Interviewer: The target is a helix-turn-helix protein from Eubacteriales, with this sequence: MKKNILKSERVKNELTQKQVAERLGLSIGAYCDKENGKRKFTVREALLLEDIFNFNIREIFLTK

The starting minibinder is: MEYKYRVINEMKNEEQAENQKEFHDLMSEKLGLGVTIVLDKDKNRVYVYAPNEEEAEEVVGLAKYFIVLYAMVIGPPPVEDGIRVVKQ

Predicted complex (target, then binder):
């Protein structure tokens, strides 16, 4: 059984599905389906998740 | 300004190539990069033309991040060995 990394990160940041869905412009149901892998996120949605979870793409990939 | 570098991103299918093009469009705008991104649907490739080595290296880093982000969030991972840099 694969681990749900997105759910784990959301819970670590103390966010509800509703709060993340609002940030992505999604209904709660649409977000839930995407978090559970039933639907794909768009690229824009994935990049917004980076901001929500505080990943620093330039620092991770450009500093080595 | 002339583009001295081309970063080539080869994807598994058209959907992945389209997603990578959108990623580079959004990230180049966000980061203020002076690059041009071209989708080649026939070859499932995304070309990113960069004016200098520093921006080409940033694009390579972004392409590597796209692979990780795609695997974690969007869907099946793209081809890991599909990133090449060509100096023009």
């Amino acid at each position: 059984m694969k681990k749900n990394i997105l759910k784990s990160e959301r819970v670590k940041n103390e966010l509800t599905q509703k709060q993340v869905a609002e940030r992505l412009g999604l209904s709660i149901g649409a977000y839930c389906d995407k978090e559970n892998g039933k639907r794909k996120f768009t690229v824009r949605e994935a990049l917004l998740l980076e901001d929500i979870f505080n990943f620093n793409i330039r620092e991770i990939f450009l500093t080595k | 300004m002339e583009y001295k570098y081309r970063v080539i991103n080869e994807m598994k299918n058209e959907e992945q190539a389209e997603n990578q093009k959108e990623f580079h469009d959004l990230m180049s705008e966000k980061l203020g990069l002076g690059v041009t991104i071209v989708l080649d649907k026939d070859k499932n490739r995304v070309y990113v033309y960069a004016p200098n080595e520093e921006e080409a290296e940033e694009v390579v880093g972004l392409a590597k991040y796209f692979i990780v982000l795609y695997a974690m969030v969007i869907g099946p991972p793209p081809v890991e060995d599909g990133i090449r840099v060509v100096k023009q």

Every structure here is predicted, and every effect on binding comes from a computed interface score rather than an experiment.

How does the first mutant fare, with tryptophan in place of the binder's Asn19 and isoleucine in place of Leu26?

Designer: It is far superior to the start by the score and becomes the incumbent, the design that later substitutions build on. Both positions lie in the binder's first helix. Asn19 rests only against target Val43, whereas Trp19 also reaches target Thr42 and Ala46 and hydrogen-bonds to the backbone of Phe41. Its broad ring and NH group plausibly suit a nonpolar patch beside exposed backbone. Ile26 keeps the contact with target Arg44 but trades Leu47 for Val43. This mutant alone cannot divide the credit.

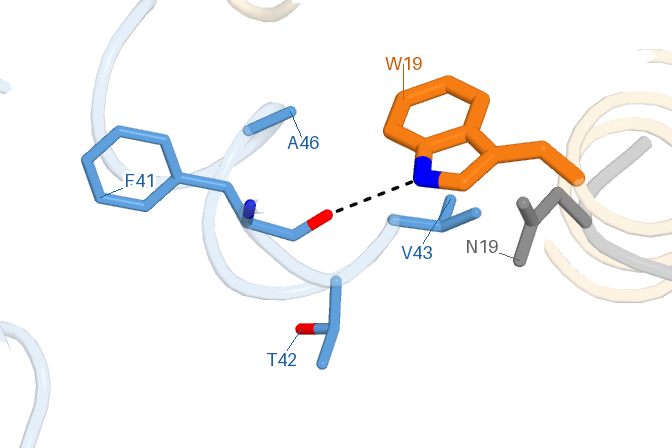
Tryptophan (orange) in place of Asn19 (gray), with target Phe41, Thr42, Val43 and Ala46 in blue. Each close-up shows one of several predicted models, with close polar atoms joined by dashes; a bond that most other predictions lack is treated as absent in the text.

Interviewer: What about aspartate in place of Glu15, with isoleucine in place of Phe23?

Designer: By the score it is far inferior, and no reliable bound arrangement is predicted. In the incumbent's first helix, Glu15 forms a salt bridge with target Lys40, and Phe23 leans on target Val43. A shorter acid may not reach, and isoleucine may fill the ring's space poorly.

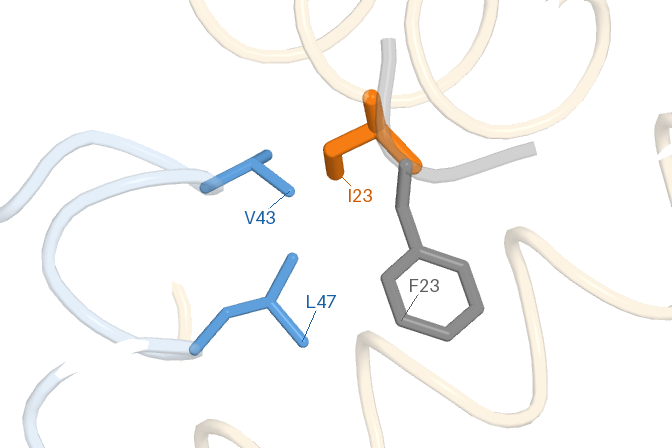
Isoleucine in place of Phe23, with target Val43 and Leu47.

Interviewer: And leucine in place of Glu22, on its own?

Designer: That is also far inferior by the score. Glu22, in the first helix, touches target Val43, so leucine looks chemically reasonable, yet the mutant cannot be placed on the target with confidence. The old contact does not explain so large a loss.

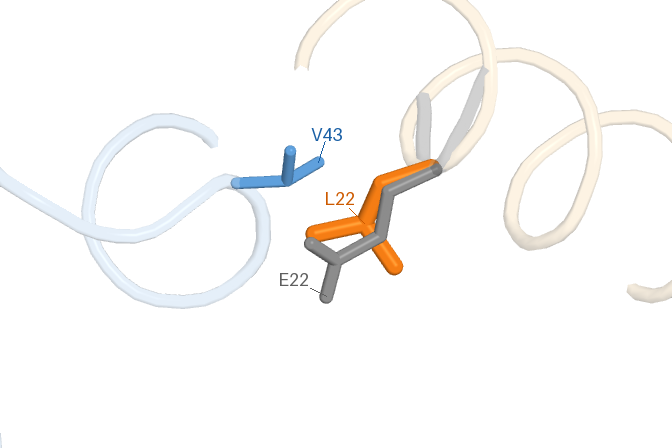
Leucine in place of Glu22, overlaid on the incumbent's pose beside target Val43.

Interviewer: Suppose the binder has tyrosine in place of Glu22 and aspartate in place of Tyr65.

Designer: The score rates it far inferior, and its docking is uncertain. Tyr65, in the second helix, hydrogen-bonds to target Glu50 and Arg58 and lies against target Ile57, Phe61 and Leu62. Aspartate probably cannot span that surface and may repel Glu50, though the change at binder position 22 could also contribute.

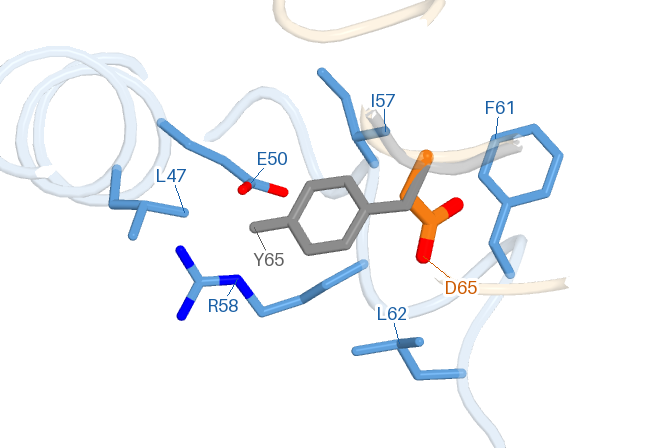
Aspartate in place of Tyr65, overlaid on the incumbent's pose with target Leu47, Glu50, Ile57, Arg58, Phe61 and Leu62.

Interviewer: How about asparagine in place of Tyr65, with isoleucine in place of Leu31?

Designer: It is far inferior by the score. Asn65 only grazes target Leu62, and binder Lys64 loses its contact with target Phe61. In the first helix, Leu31 makes only marginal contact and Ile31 makes none consistently. Losing tyrosine's ring and hydrogen bonds is the likelier cause, although neither substitution is isolated.

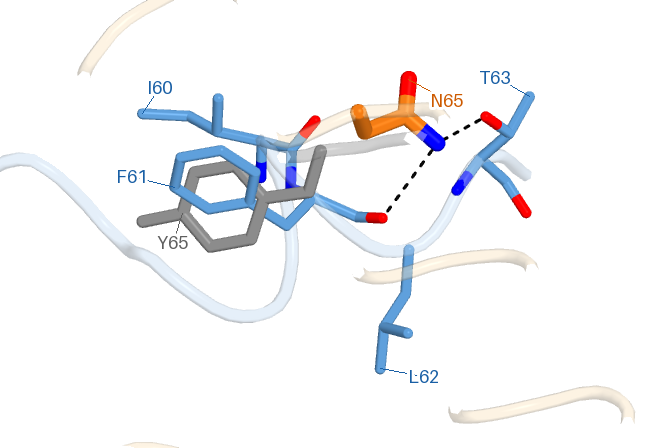
Asparagine in place of Tyr65, with the old binder overlaid on the new pose near target Ile60, Phe61, Leu62 and Thr63.

Interviewer: What does arginine in place of Thr36 do?

Designer: This mutant is superior by the score, so Arg36 joins the incumbent. The position lies in the binder's second strand, where neither side chain touches the target consistently. The contacts leave the gain unexplained.

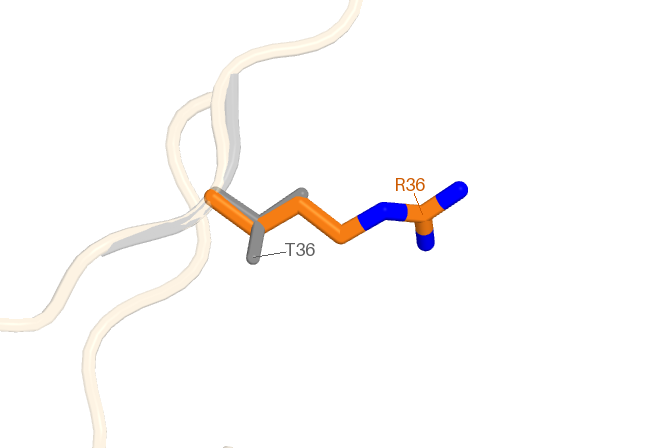
Arginine in place of Thr36, with no target residue close enough to draw.

Interviewer: What happens with glycine in place of Glu15 and, again, isoleucine in place of Phe23?

Designer: The pair scores as far inferior, with no dependable model of the complex. Glycine cannot form the salt bridge to target Lys40 and may loosen the helix. However, both mutants carrying Ile23 fare badly, so removing the ring beside target Val43 could be enough.

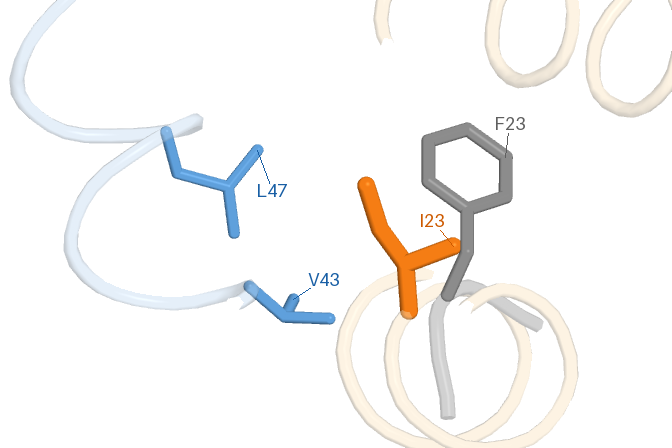
Isoleucine in place of Phe23, shown with target Val43 and Leu47.

Interviewer: And tyrosine in place of Leu31, with methionine in place of Ile74?

Designer: That is superior by the score, and both are carried forward. Binder position 31 shifts from target Lys64 to target Leu62. Met74, in the second helix, meets target Lys40 and Phe41 just as isoleucine does. Elsewhere, binder Tyr65 reaches target Leu47, and binder Met72 gains a backbone-to-backbone hydrogen bond with target Ile5. Either substitution might help that helix settle against the target.

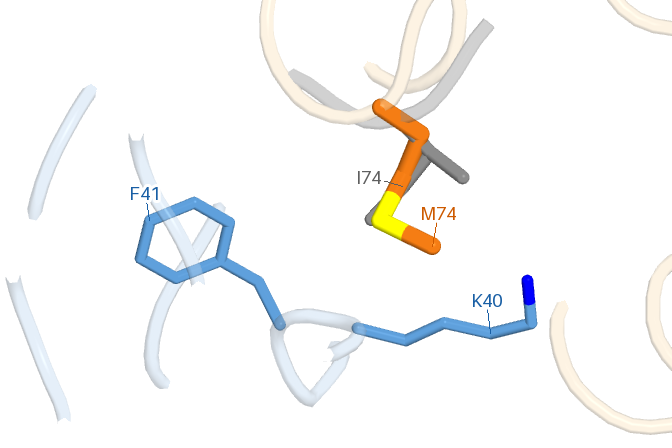
Methionine in place of Ile74, with target Lys40 and Phe41.

Interviewer: What about aspartate in place of Glu22 and methionine in place of Ile26?

Designer: By the score, this is inferior to the new incumbent. The shorter Asp22 hardly reaches target Val43, while Met26 retains target Val43 and Arg44. Binder Glu58 gains a salt bridge to target Lys64, but binder Tyr65 loses target Leu47. The reduced packing may outweigh the new charge pair.

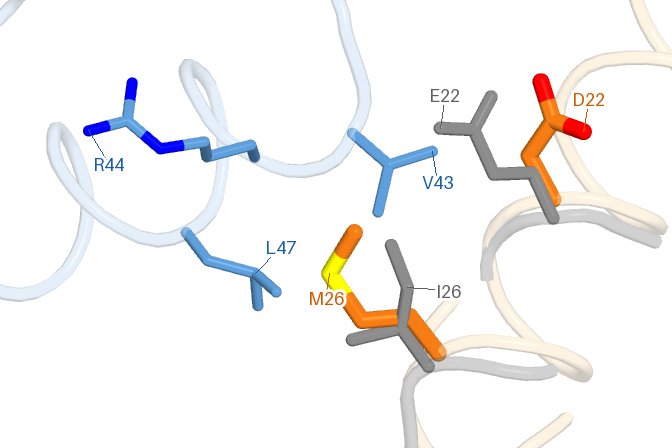
Methionine in place of Ile26 and aspartate in place of Glu22, with target Val43, Arg44 and Leu47.

Interviewer: How does alanine in place of the binder's Lys64 compare?

Designer: It comes out inferior by the score. Both side chains touch target Phe61 from the second helix, but lysine's long hydrocarbon stem probably covers the ring better. Binder Met72 also loses its backbone hydrogen bond to target Ile5.

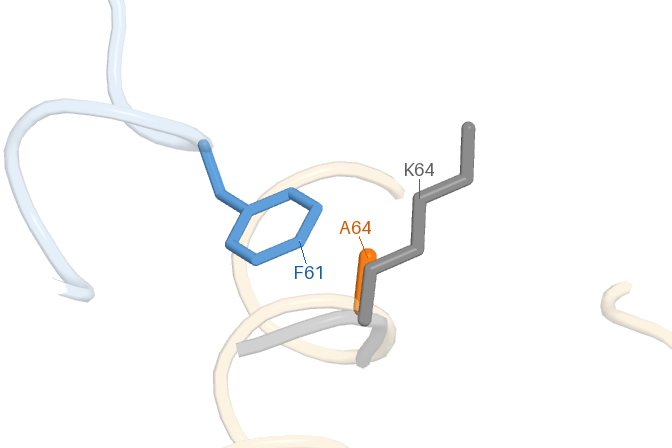
Alanine in place of binder Lys64, with target Phe61.

Interviewer: And tryptophan in place of both Tyr31 and Lys64 on the binder?

Designer: The score marks that inferior too. Trp31 still meets target Leu62 and Trp64 still meets target Phe61, so the larger rings find no new partners. Meanwhile, binder Met72 loses both its packing and its hydrogen bond with target Ile5. The added bulk may shift how the binder sits.

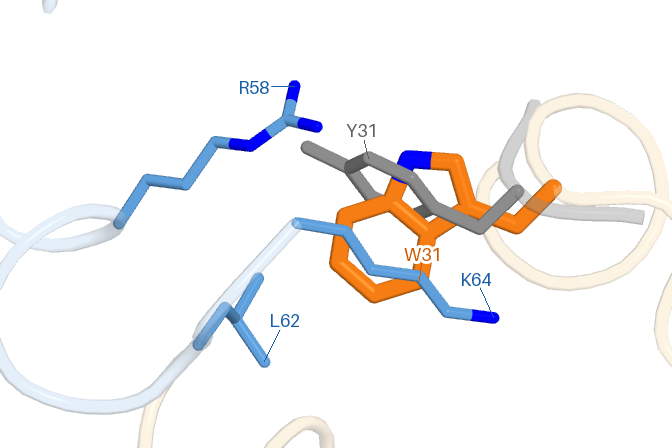
Tryptophan in place of Tyr31, with target Arg58, Leu62 and Lys64.

Interviewer: What follows from asparagine in place of Phe23?

Designer: A far inferior mutant, by the score. Asn23 still touches target Val43, but binder Trp19 loses its hydrogen bond to target Phe41 and its contact with Thr42. The backbone bond to target Ile5 goes too. Phe23 sits one helical turn from Trp19 and may brace it, which would also fit the isoleucine results.

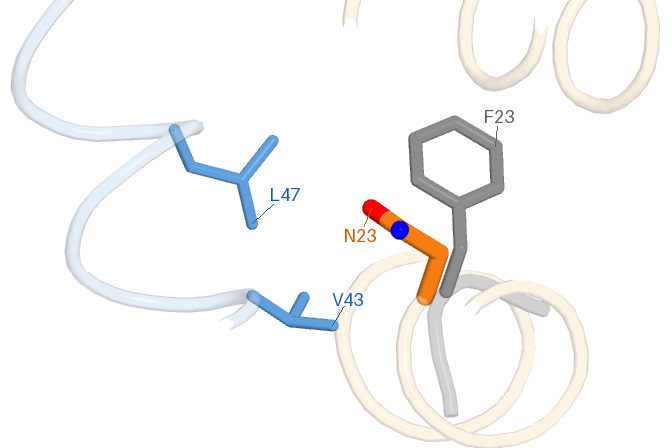
Asparagine in place of Phe23, with target Val43 and Leu47.

Interviewer: What about glutamate in place of Tyr31?

Designer: It ranks far inferior by the score. Glu31 exchanges packing against target Leu62 for a salt bridge with target Arg58. Binder Tyr65 loses its hydrogen bond to that same arginine, and the backbone bond to target Ile5 disappears. The new bridge may compete with a more useful interaction.

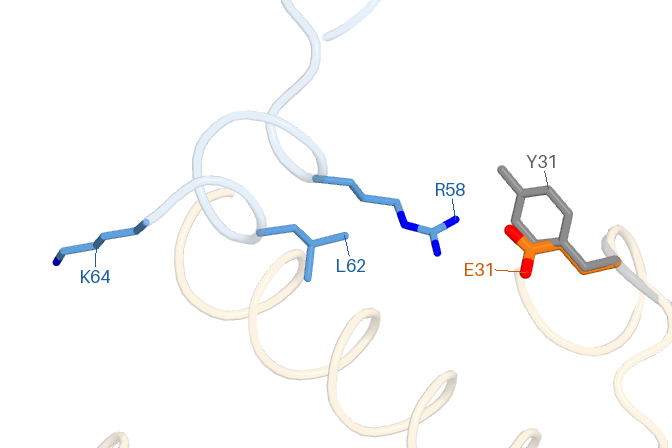
Glutamate in place of Tyr31, with target Arg58, Leu62 and Lys64.

Interviewer: And leucine in place of the binder's Glu55?

Designer: That is inferior by the score. Neither residue at this second-helix position has a lasting contact with the target, so the interface offers no explanation.

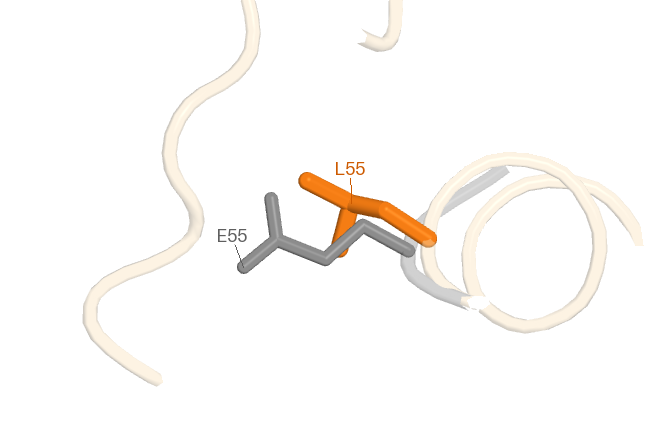
Leucine in place of Glu55, with no target residue near enough to show.

Interviewer: How does the binder fare with lysine in place of Glu15 and leucine in place of Tyr31?

Designer: The score finds it inferior. Lys15 only brushes target Lys40, putting a like charge where the salt bridge was, and Leu31 scarcely reaches target Leu62. Binder Tyr65 loses target Leu47, and the backbone bond to target Ile5 is gone. Binder Lys30 is no longer close to the similarly charged target Arg58, but that apparently does not compensate.

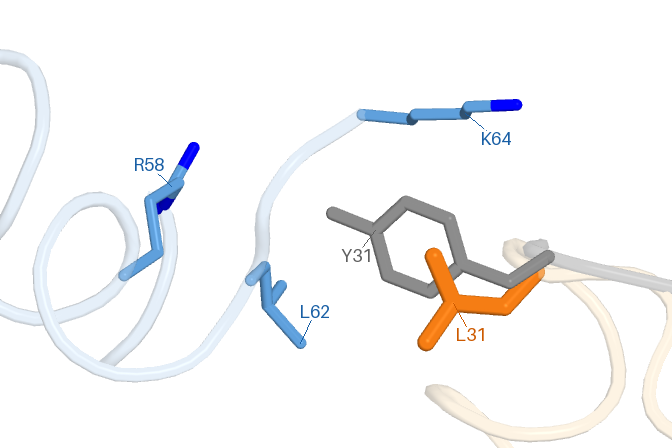
Leucine in place of Tyr31, with target Arg58, Leu62 and Lys64.

Interviewer: What about isoleucine in place of Met72?

Designer: It is inferior by the score. From the second helix, Met72 contacts target Ile5, Phe55 and Ile57, whereas Ile72 keeps only Phe55 and lacks the backbone hydrogen bond. Binder Tyr65 also loses target Leu47 and its hydrogen bond to Arg58. A long, flexible chain seems to fit here better than a shorter, branched one.

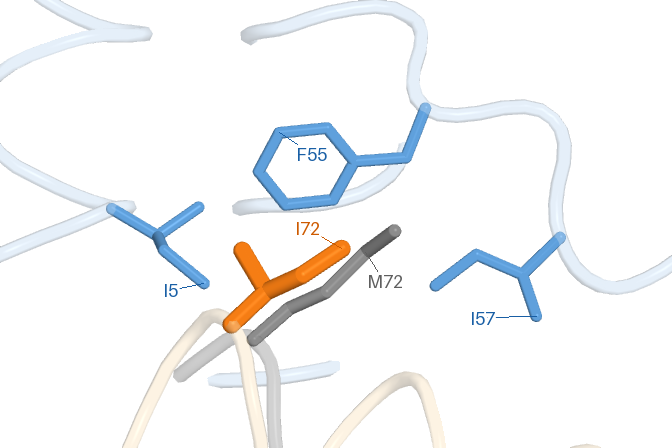
Isoleucine in place of Met72, with target Ile5, Phe55 and Ile57.

Interviewer: And leucine in place of Trp19?

Designer: Far inferior, according to the score. Leu19 retains only target Val43, giving up Thr42, Ala46 and the hydrogen bond to Phe41. Binder Met72 parts from target Ile5, while binder Met74 swaps packing against target Lys40 for a backbone hydrogen bond. This single substitution isolates Trp19's importance and suggests that being hydrophobic is not enough here.

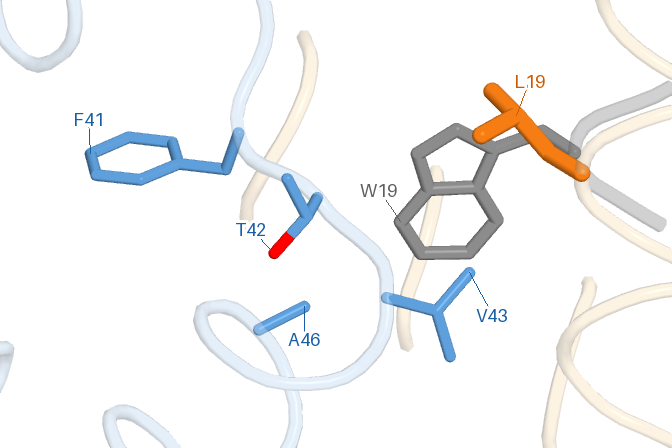
Leucine in place of Trp19, with target Phe41, Thr42, Val43 and Ala46.

Interviewer: What does glutamate in place of Gly75 do?

Designer: It leaves the mutant inferior by the score. Gly75, in the loop after the second helix, skims target Lys3 and Asn4. Glu75 rests against target Lys2, but binder Met72 loses target Ile5 and binder Tyr65 loses target Leu47. Glycine may allow a backbone turn that keeps those contacts in place.

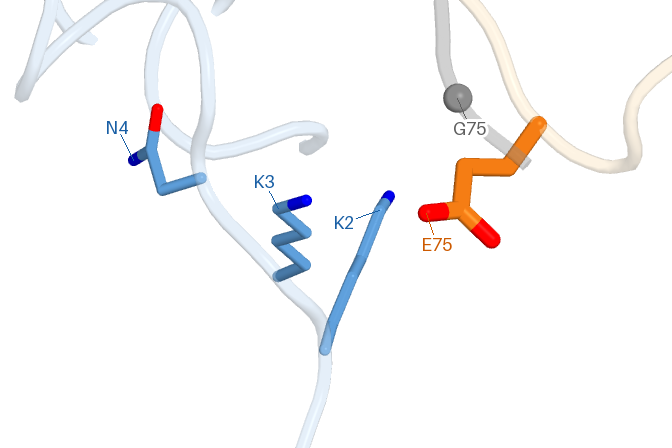
Glutamate in place of Gly75, with target Lys2, Lys3 and Asn4.

Interviewer: Which design ranks best overall?

Designer: The incumbent carrying Trp19, Ile26, Tyr31, Arg36 and Met74. It is far superior to the start by the score, and its interface is predicted with confidence.

Its sequence is: MEYKYRVINEMKNEEQAEWQKEFHDIMSEKYGLGVRIVLDKDKNRVYVYAPNEEEAEEVVGLAKYFIVLYAMVMGPPPVEDGIRVVKQ

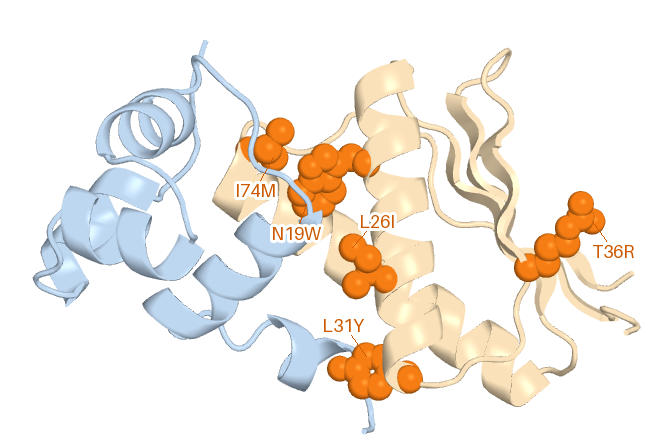
The whole final complex, with the target pale blue, the binder pale orange and side chains that differ from the start as orange spheres.

Interviewer: What does this target want from a binder?

Designer: The predictions favor two helices covering its nonpolar surface, anchored by aromatic residues that also form hydrogen bonds. On the binder's first helix, that means tryptophan at 19 against target Phe41, Thr42, Val43 and Ala46, with phenylalanine at 23 beside it. They also favor keeping glutamate at 22 and tyrosine at 31. Glutamate at 15 complements target Lys40, although the evidence there comes only from paired substitutions.

On the second helix, they favor tyrosine at 65, bonding to target Glu50 and Arg58, and methionine at 72, reaching target Ile5, Phe55 and Ile57. Binder Lys64 lies against target Phe61, and glycine is preferred at loop position 75. Binder Val68, Leu69 and Val73 add nonpolar contacts but are never varied. Ile26 and Met74 are never assessed alone, and Arg36 helps for no evident reason.

The predictions argue against shrinking the aromatic anchors, adding bulk that reaches nothing new, or putting leucine in place of binder Glu22 or Glu55. They also disfavor a new salt bridge that comes at the cost of existing packing and hydrogen bonds.